Mutating a minibinder against a HigA antidote protein

The target was a HigA family addiction module antidote protein from an unclassified Duganella.

Target sequence, possibly a single domain: MPRHPGEILREEFLAPLGMKPYALSKALHVAPSHINGILTEKRAITADTALRLARCFGGDPQSWLNLQQAYDLKMAAKAA

Starting minibinder: SVEELTATPEGAEAYLRASARKRKEQMQELRDLLGRISDPEERERLAKRLKEVEDMGGVSAIEEMREKLKAAAAQ

Predicted structure:
Amino acid sequence: MPRHPGEILREEFLAPLGMKPYALSKALHVAPSHINGILTEKRAITADTALRLARCFGGDPQSWLNLQQAYDLKMAAKAA
Amino acid sequence: SVEELTATPEGAEAYLRASARKRKEQMQELRDLLGRISDPEERERLAKRLKEVEDMGGVSAIEEMREKLKAAAAQ
Repeated sequence: MPRHPGEILREEFLAPLGMKPYALSKALHVAPSHINGILTEKRAITADTALRLARCFGGDPQSWLNLQQAYDLKMAAKAA
Repeated sequence: SVEELTATPEGAEAYLRASARKRKEQMQELRDLLGRISDPEERERLAKRLKEVEDMGGVSAIEEMREKLKAAAAQ
């Protein structure tokens, strides 16, 4: 049951940490629209974003990419 | 292993959730250290800095803040 990585970022990171989307965009050094696209599940997490997330929150950037890949496969299977 | 655990979507999600939990615990640790600082002006200055780290700091900023708070609490 893969969920979009933006949902994980919203519900497991921003909400419990009390971090606002604008603050996250500043922490990652990316445009606020880039973060908003991920959080609204309209934009995929790229390798660059995964690396920035790991520098900010720790952990392995590959985990973000694995989630994105699982979501993309689920969506492609549904569209077929 | 971390690679094996995160190979599935469920494992990757759990790993990321643990990372977020660790950050929340680290922030609580820093707030506890802040509360041990006896000088109220130093405590207030460091509280403002800690808020910035909490809002926008990465892993290295947290570690730097931890060292500053430990040193200030030891005075």

All the structures and outcomes here are computed predictions, and none was tested experimentally.

Round one made two mutations in the binder, Thr6 to Ile and Ser19 to Ile. Against the starting design, predicted binding was far stronger. Ile6 kept a backbone hydrogen bond to target Asn66 and added packing against Asp60, Gln62 and Ser63. Ser19 had only grazed target Phe57 and Gly59, whereas Ile19 settled against both, along with the target's Phe13 and Gly58. The larger nonpolar side chains probably filled space that the small polar ones had left open, though their contributions could not be separated. This design became the running best.

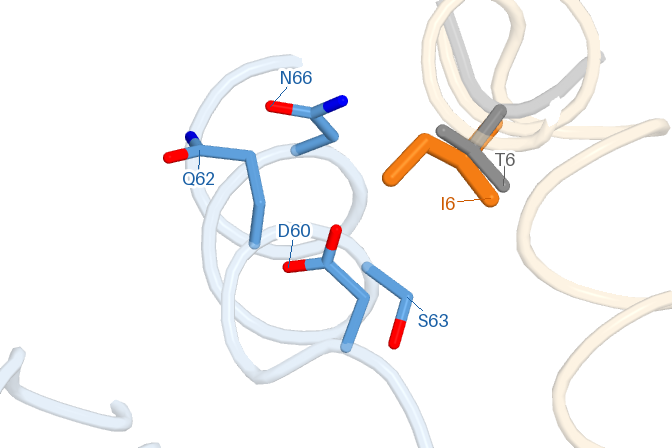
Thr6 to Ile, with the old side chain in gray, the new one in orange, and target Asp60, Gln62, Ser63 and Asn66 in blue. Each close-up shows one of several predicted models, with close polar atoms joined by dashes; a bond that most other predictions lack is treated as absent in the text.

Round two tried Val2 to Tyr and Gly57 to Leu, a variant expected to bind far less tightly than the running best. Val2 had brushed target Asp60, and Tyr2 found no lasting partner. Leu57 reached target Leu17, Met19 and Phe57, where glycine had only skimmed Cys56. However, binder Arg23 left target Leu17 and moved its hydrogen bond from the backbone of Cys56 to that of Phe57. The leucine may have gained its place at a neighbor's expense.

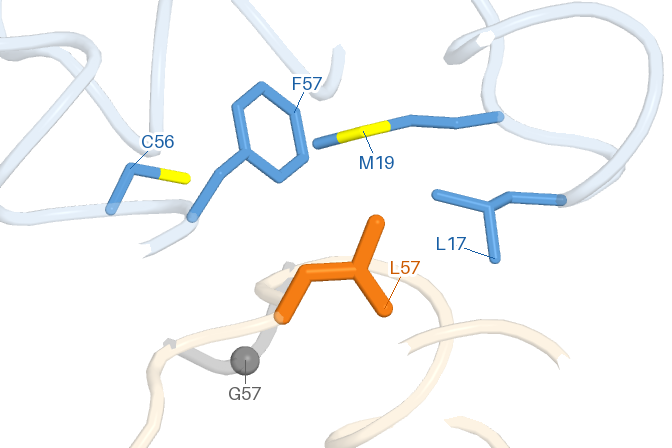
Gly57 to Leu near target Leu17, Met19, Cys56 and Phe57, with the old binder laid onto the new pose.

Next came Tyr15 to Asp and Ala20 to Met, and relative to the running best, modelled binding deteriorated sharply. Tyr15 had covered target Gly59, Asp60 and Ser63 and hydrogen bonded to the Asp60 backbone. Asp15 offered only a hydrogen bond to Ser63. Met20 extended from target Phe13 to Leu17, while binder Arg23 lost its bond to target Cys56. Replacing a broad ring with a negative charge near an acidic residue was a plausible cost, as was crowding from the methionine.

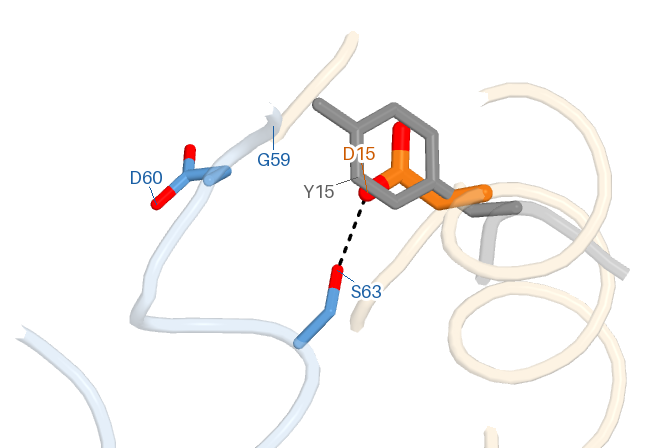
Tyr15 to Asp beside target Gly59, Asp60 and Ser63.

Round four paired Ala12 to Ser with Glu13 to Tyr, which by the model's account likely had no effect on binding. Ser12 stayed against target Leu67, touched Ser63 and hydrogen bonded to Asn66. Tyr13 exchanged the glutamate's salt bridge with target Arg3 for hydrogen bonds to Arg3 and Glu12. The gains and losses may have roughly balanced, and neither mutation was kept.

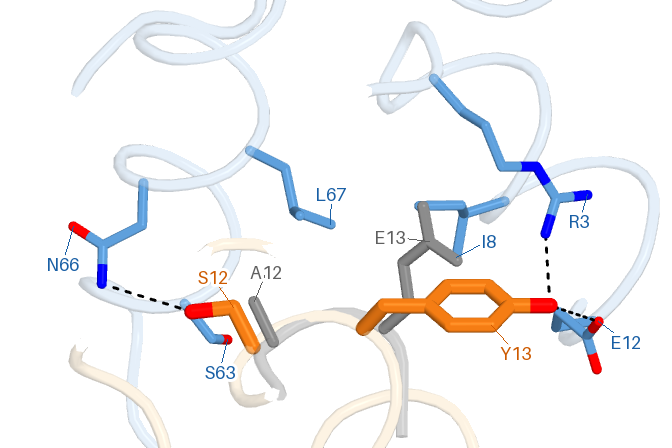
Glu13 to Tyr and Ala12 to Ser among target Arg3, Ile8, Glu12, Ser63, Asn66 and Leu67.

What Gly57 to Pro and Gly58 to Ile did in round five was improve predicted binding greatly. These binder loop glycines had made only glancing contact around target Cys56. Now Pro57 rested on target Leu17 and Met19, Ile58 lay against Cys56, and binder Met56 gained target Ala27. Binder Ile19 gave up some packing, and Arg23 switched its hydrogen bond to the target's Phe57 backbone. Proline and isoleucine restrict the backbone far more than glycine, so the pair may have steadied the loop while covering nonpolar surface. Both were carried into the new running best.

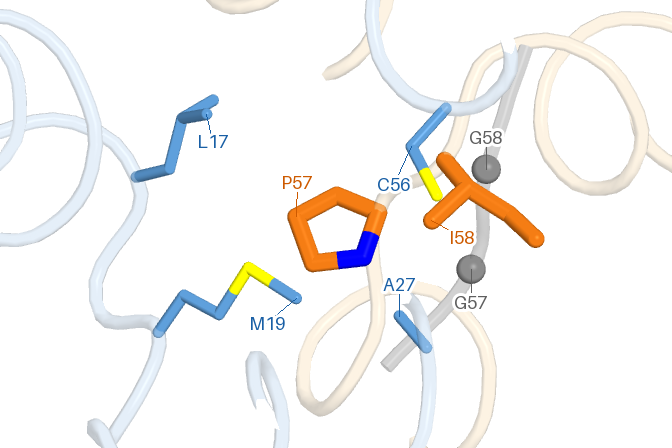
Gly57 to Pro and Gly58 to Ile near target Leu17, Met19, Ala27 and Cys56, with the old binder laid onto the new pose.

In round six, Ile58 to Met and Val59 to Pro pushed predicted binding steeply downward. Val59 had formed a backbone hydrogen bond with target Cys56. Proline, which has no amide hydrogen to donate, lost it, and Met58 bonded there instead. Binder Met56 also came off target Lys26, and Pro57 came off target Leu17, suggesting that the loop had shifted into a poorer fit.

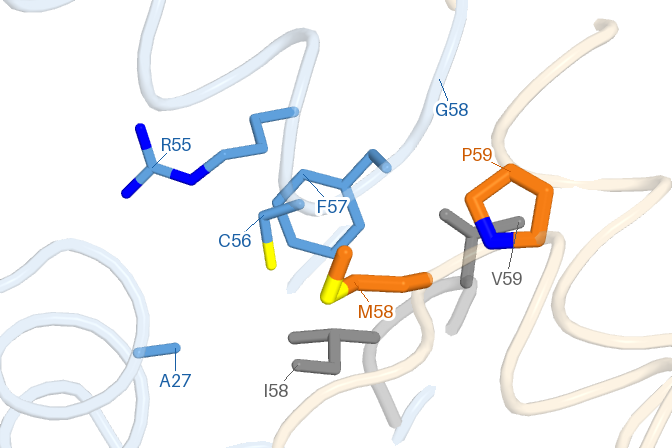
Val59 to Pro and Ile58 to Met beside target Ala27, Arg55, Cys56, Phe57 and Gly58.

Round seven set Ala7 to Met and Ile19 to Tyr against the running best, and the prediction was weaker binding. Binder position 7 hardly met target Asn66 before or after. Tyr19 lay over the target's Gly58 and Gly59 but lost the isoleucine's contact with Phe13. A compact, branched side chain seemed to suit this spot better than a long, flat one.

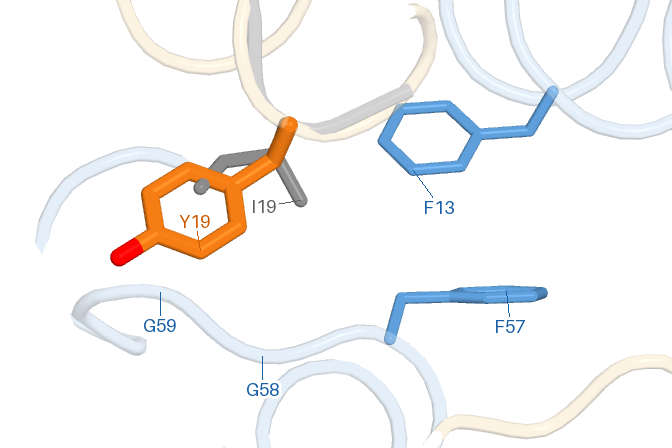
Ile19 to Tyr near target Phe13, Phe57, Gly58 and Gly59.

The eighth variant, with Ala20 to His and Glu54 to Leu, was expected to bind much less tightly than the running best. Ala20 had nestled against target Glu12 and Phe13. His20 bonded to the Glu12 backbone and spread onto Pro16 and Leu17, but binder Leu16 lost target Ile8, perhaps because the bulkier residue nudged the helix. Leu54 gave up the glutamate's faint contact with target Leu17 and Gly18.

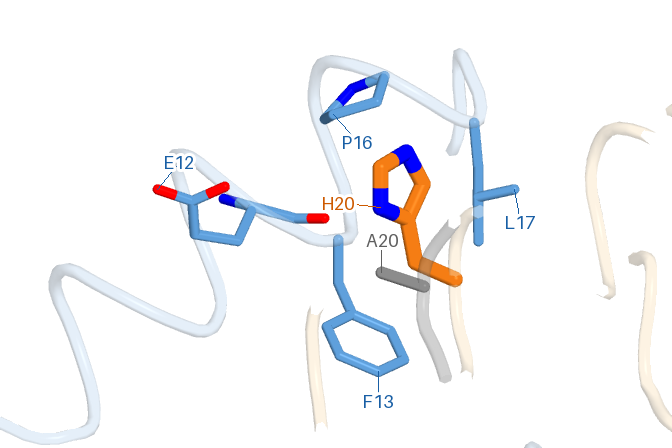
Ala20 to His against target Glu12, Phe13, Pro16 and Leu17.

Round nine brought Val2 to Lys and Ala12 to Ser, and computed binding stayed about level with the running best. Lys2 kept the valine's packing on target Asp60 and added a salt bridge, while Ser12 again bonded to target Asn66. Polar groups must shed water to pair up, which may explain why the new bonds yielded so little. The running best stood.

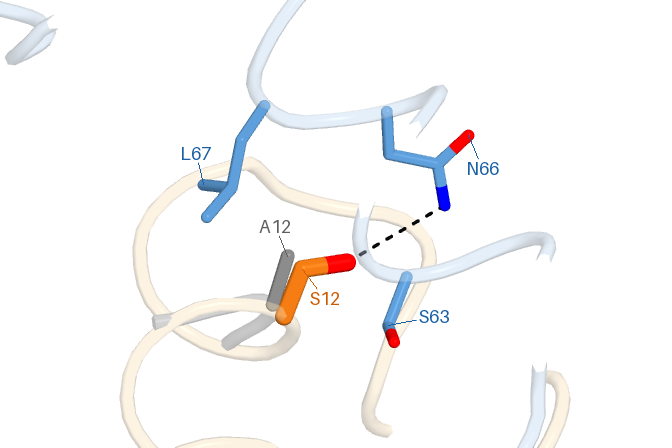
Ala12 to Ser beside target Ser63, Asn66 and Leu67.

According to the model, Met56 to Leu and Ile58 to Tyr in round ten likely diminished binding by a wide margin. Leu56 kept target Ala27 but traded Lys26 for Ala23. Tyr58 stayed on target Cys56 and hydrogen bonded to the Ala27 backbone. Meanwhile, binder Pro57 lost target Leu17, and binder Glu13 lost its salt bridge to Arg3. Accommodating the reshaped loop may have disturbed even distant parts of the interface.

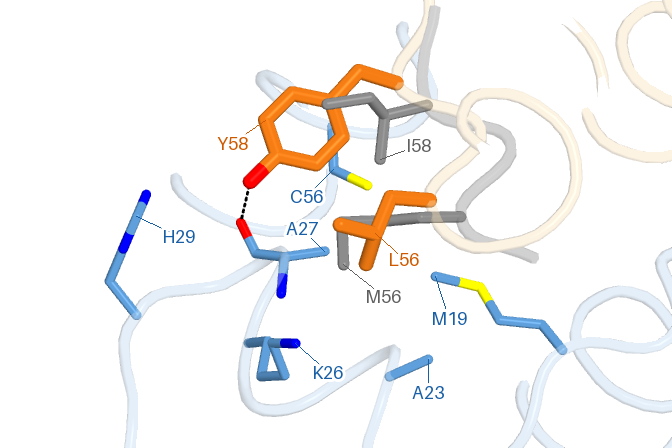
Met56 to Leu and Ile58 to Tyr among target Met19, Ala23, Lys26, Ala27, His29 and Cys56.

What Ala7 to Met and Arg23 to Lys did in round eleven was reduce predicted binding severely. Met7 remained at the fringe. Lys23 kept the positive charge and the contact with target Leu17, but bonded to the backbone of Cys56 instead of Phe57, and binder Pro57 slipped off Leu17. Arginine's broad, flat tip may fit here in a way that lysine's small amine cannot.

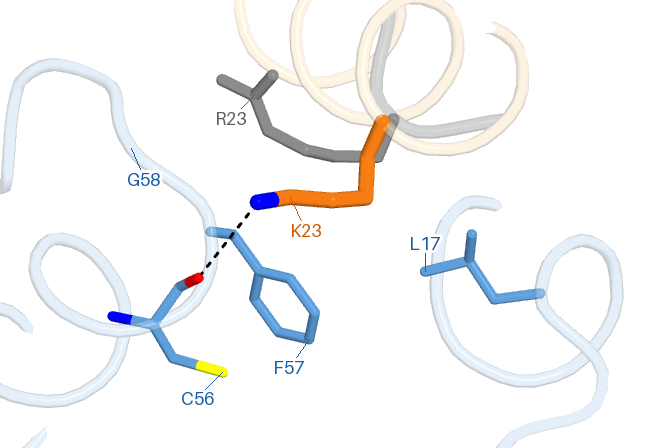
Arg23 to Lys near target Leu17, Cys56, Phe57 and Gly58.

Round twelve, Pro9 to Tyr with Ala12 to His, pushed modelled binding downward. Pro9 had touched only target Ala70, and Tyr9 added Pro2, Leu67 and a hydrogen bond to the Arg3 backbone. His12 bonded to target Ser63 and Asn66 but left Leu67. Binder Ile6 then lacked both its bond to Asn66 and its packing on Gln62 and Ser63, so the larger residues probably displaced the first helix.

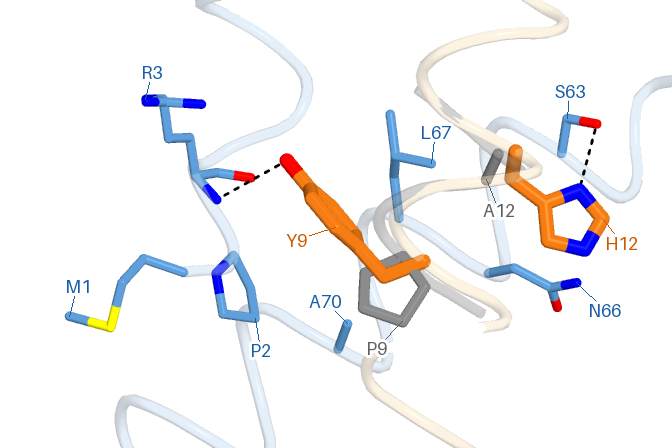
Pro9 to Tyr and Ala12 to His among target Pro2, Arg3, Ser63, Asn66, Leu67 and Ala70.

Round thirteen compared Ala20 to Tyr and Pro57 to Leu with the running best: far weaker, by prediction. Tyr20 reached target Pro16 and Leu17, while Leu57 held Met19 but not Leu17. Along the binder's second helix, Leu16, Ile19 and Arg23 lost target Ile8, Phe13 and Leu17, respectively. As with methionine and histidine, bulk at position 20 came with losses nearby, though removing the proline could also have mattered.

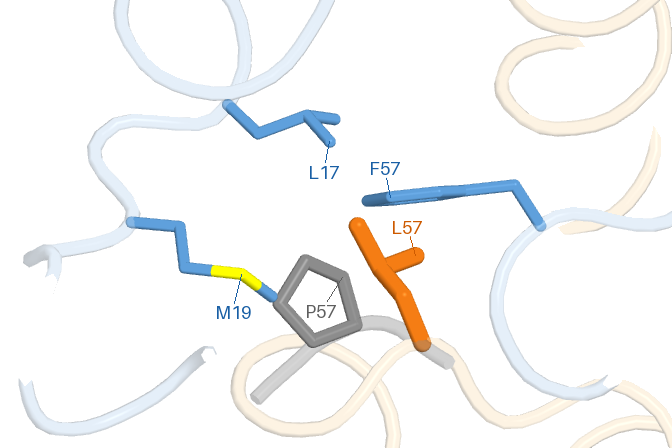
Pro57 to Leu beside target Leu17, Met19 and Phe57.

With Ala7 to Leu and Asp55 to Tyr, the fourteenth variant was expected to bind about as well as the running best. Leu7 still only brushed target Asn66. Asp55 had scarcely reached the target, whereas Tyr55 lay against its Tyr22, Ala23 and Lys26 and made a backbone hydrogen bond with Ala27. But binder Met56 lost target Lys26, and Arg23 lost target Leu17. Contact seemed to have been redistributed with no net benefit, and the mutations were not kept.

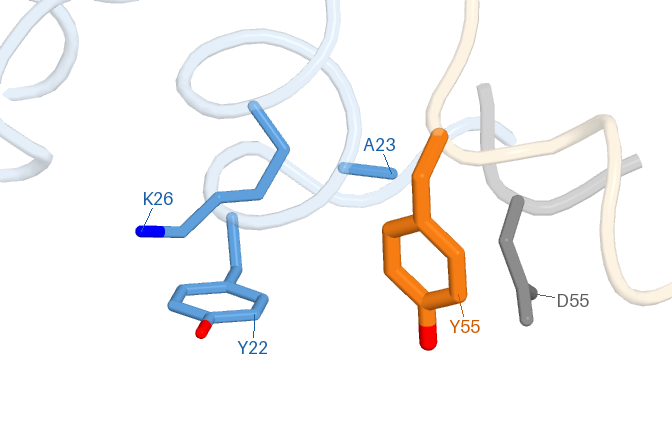
Asp55 to Tyr near target Tyr22, Ala23 and Lys26, with the old binder laid onto the new pose.

Round fifteen introduced Pro9 to Met and Ile58 to Trp, and predicted binding deteriorated badly. Met9 touched target Ala70 as proline had. Trp58 kept target Cys56 and added Ala27, but binder Arg23 and Met56 lost their respective contacts with target Leu17 and Lys26. The large ring may have crowded the loop, and losing proline near the start of the second helix may have cost something too.

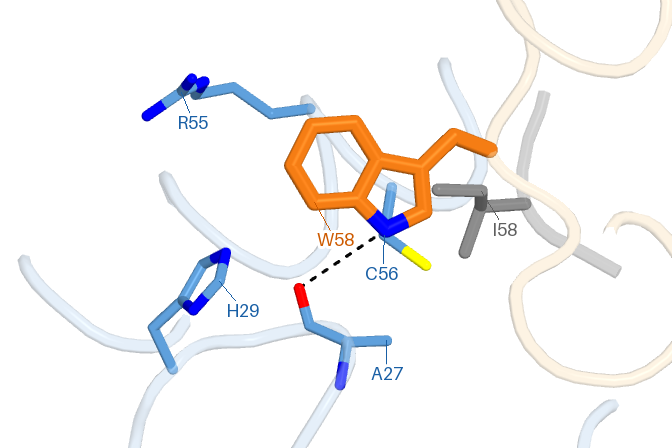
Ile58 to Trp beside target Ala27, His29, Arg55 and Cys56.

In round sixteen, the model indicated that Ala7 to Met and Ala12 to Arg likely diminished binding greatly. It could not place this variant on the target reliably, so no new contacts could explain the result. Ala12 had sat against target Ser63 and Leu67, and one guess is that a long, charged arginine had no room there.

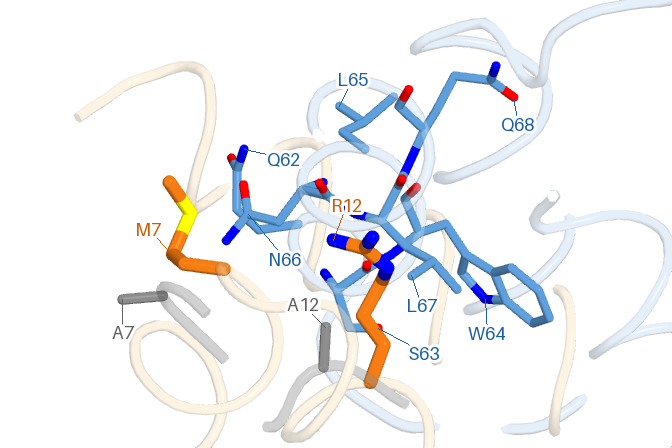
Ala12 to Arg and Ala7 to Met near target Gln62 through Gln68, with the variant laid onto the earlier design's pose.

In round seventeen, Arg17 to Lys and Pro57 to Met drove predicted binding far downward. Lys17 lost the arginine's salt bridge to target Glu12 while remaining near the like charge of Arg3. Met57 kept target Leu17 and Met19 and added Cys56 and Phe57, but its binder neighbors Met56 and Ile58 lost their packing. Either the broken salt bridge or a looser loop could have been responsible.

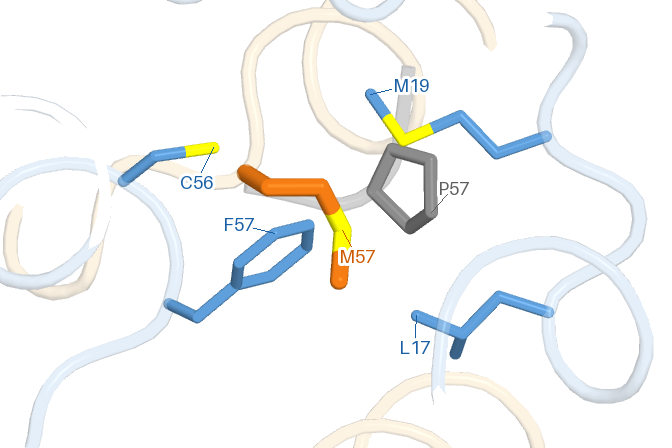
Pro57 to Met among target Leu17, Met19, Cys56 and Phe57.

The best design overall came from round five and was predicted to bind far more strongly than the start. It carried Thr6 to Ile, Ser19 to Ile, Gly57 to Pro and Gly58 to Ile, and its interface was modelled with confidence.

Final sequence: SVEELIATPEGAEAYLRAIARKRKEQMQELRDLLGRISDPEERERLAKRLKEVEDMPIVSAIEEMREKLKAAAAQ

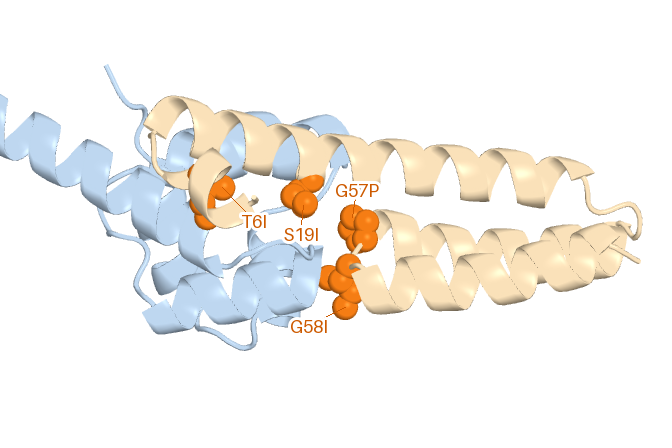
The whole final complex, with the target in pale blue, the binder in pale orange and the side chains that differ from the start as orange spheres.

For this target, the predictions favored a largely nonpolar face on the binder's second helix. Leu16 sat at its center against target Ile8, Phe13, Trp64 and Leu67, flanked by a branched Ile19 on target Phe13 and an aromatic Tyr15 over target Gly59 and Asp60. From the first helix, Ile6 covered target Gln62 and Ser63. Binder positions 12 and 20 fared best when small, with alanine at both and serine tolerated at 12. Arginine appeared preferable to lysine at binder position 17, facing target Glu12, and at 23, facing the target's Phe57 backbone.

Around the binder's loop, the predictions favored Met56 against target Lys26 and Ala27, a rigid Pro57 on target Leu17 and Met19, and branched Ile58 and Val59 on target Cys56, with the valine's backbone hydrogen bond intact. Because mutations came in pairs, these individual preferences remain inferences. The changes to avoid appeared to be bulk at binder positions 12 and 20, aromatic rings at 19 and 58, aspartate at 15, flexible side chains at 57, and new contacts that dislodged a neighbor without a better overall fit.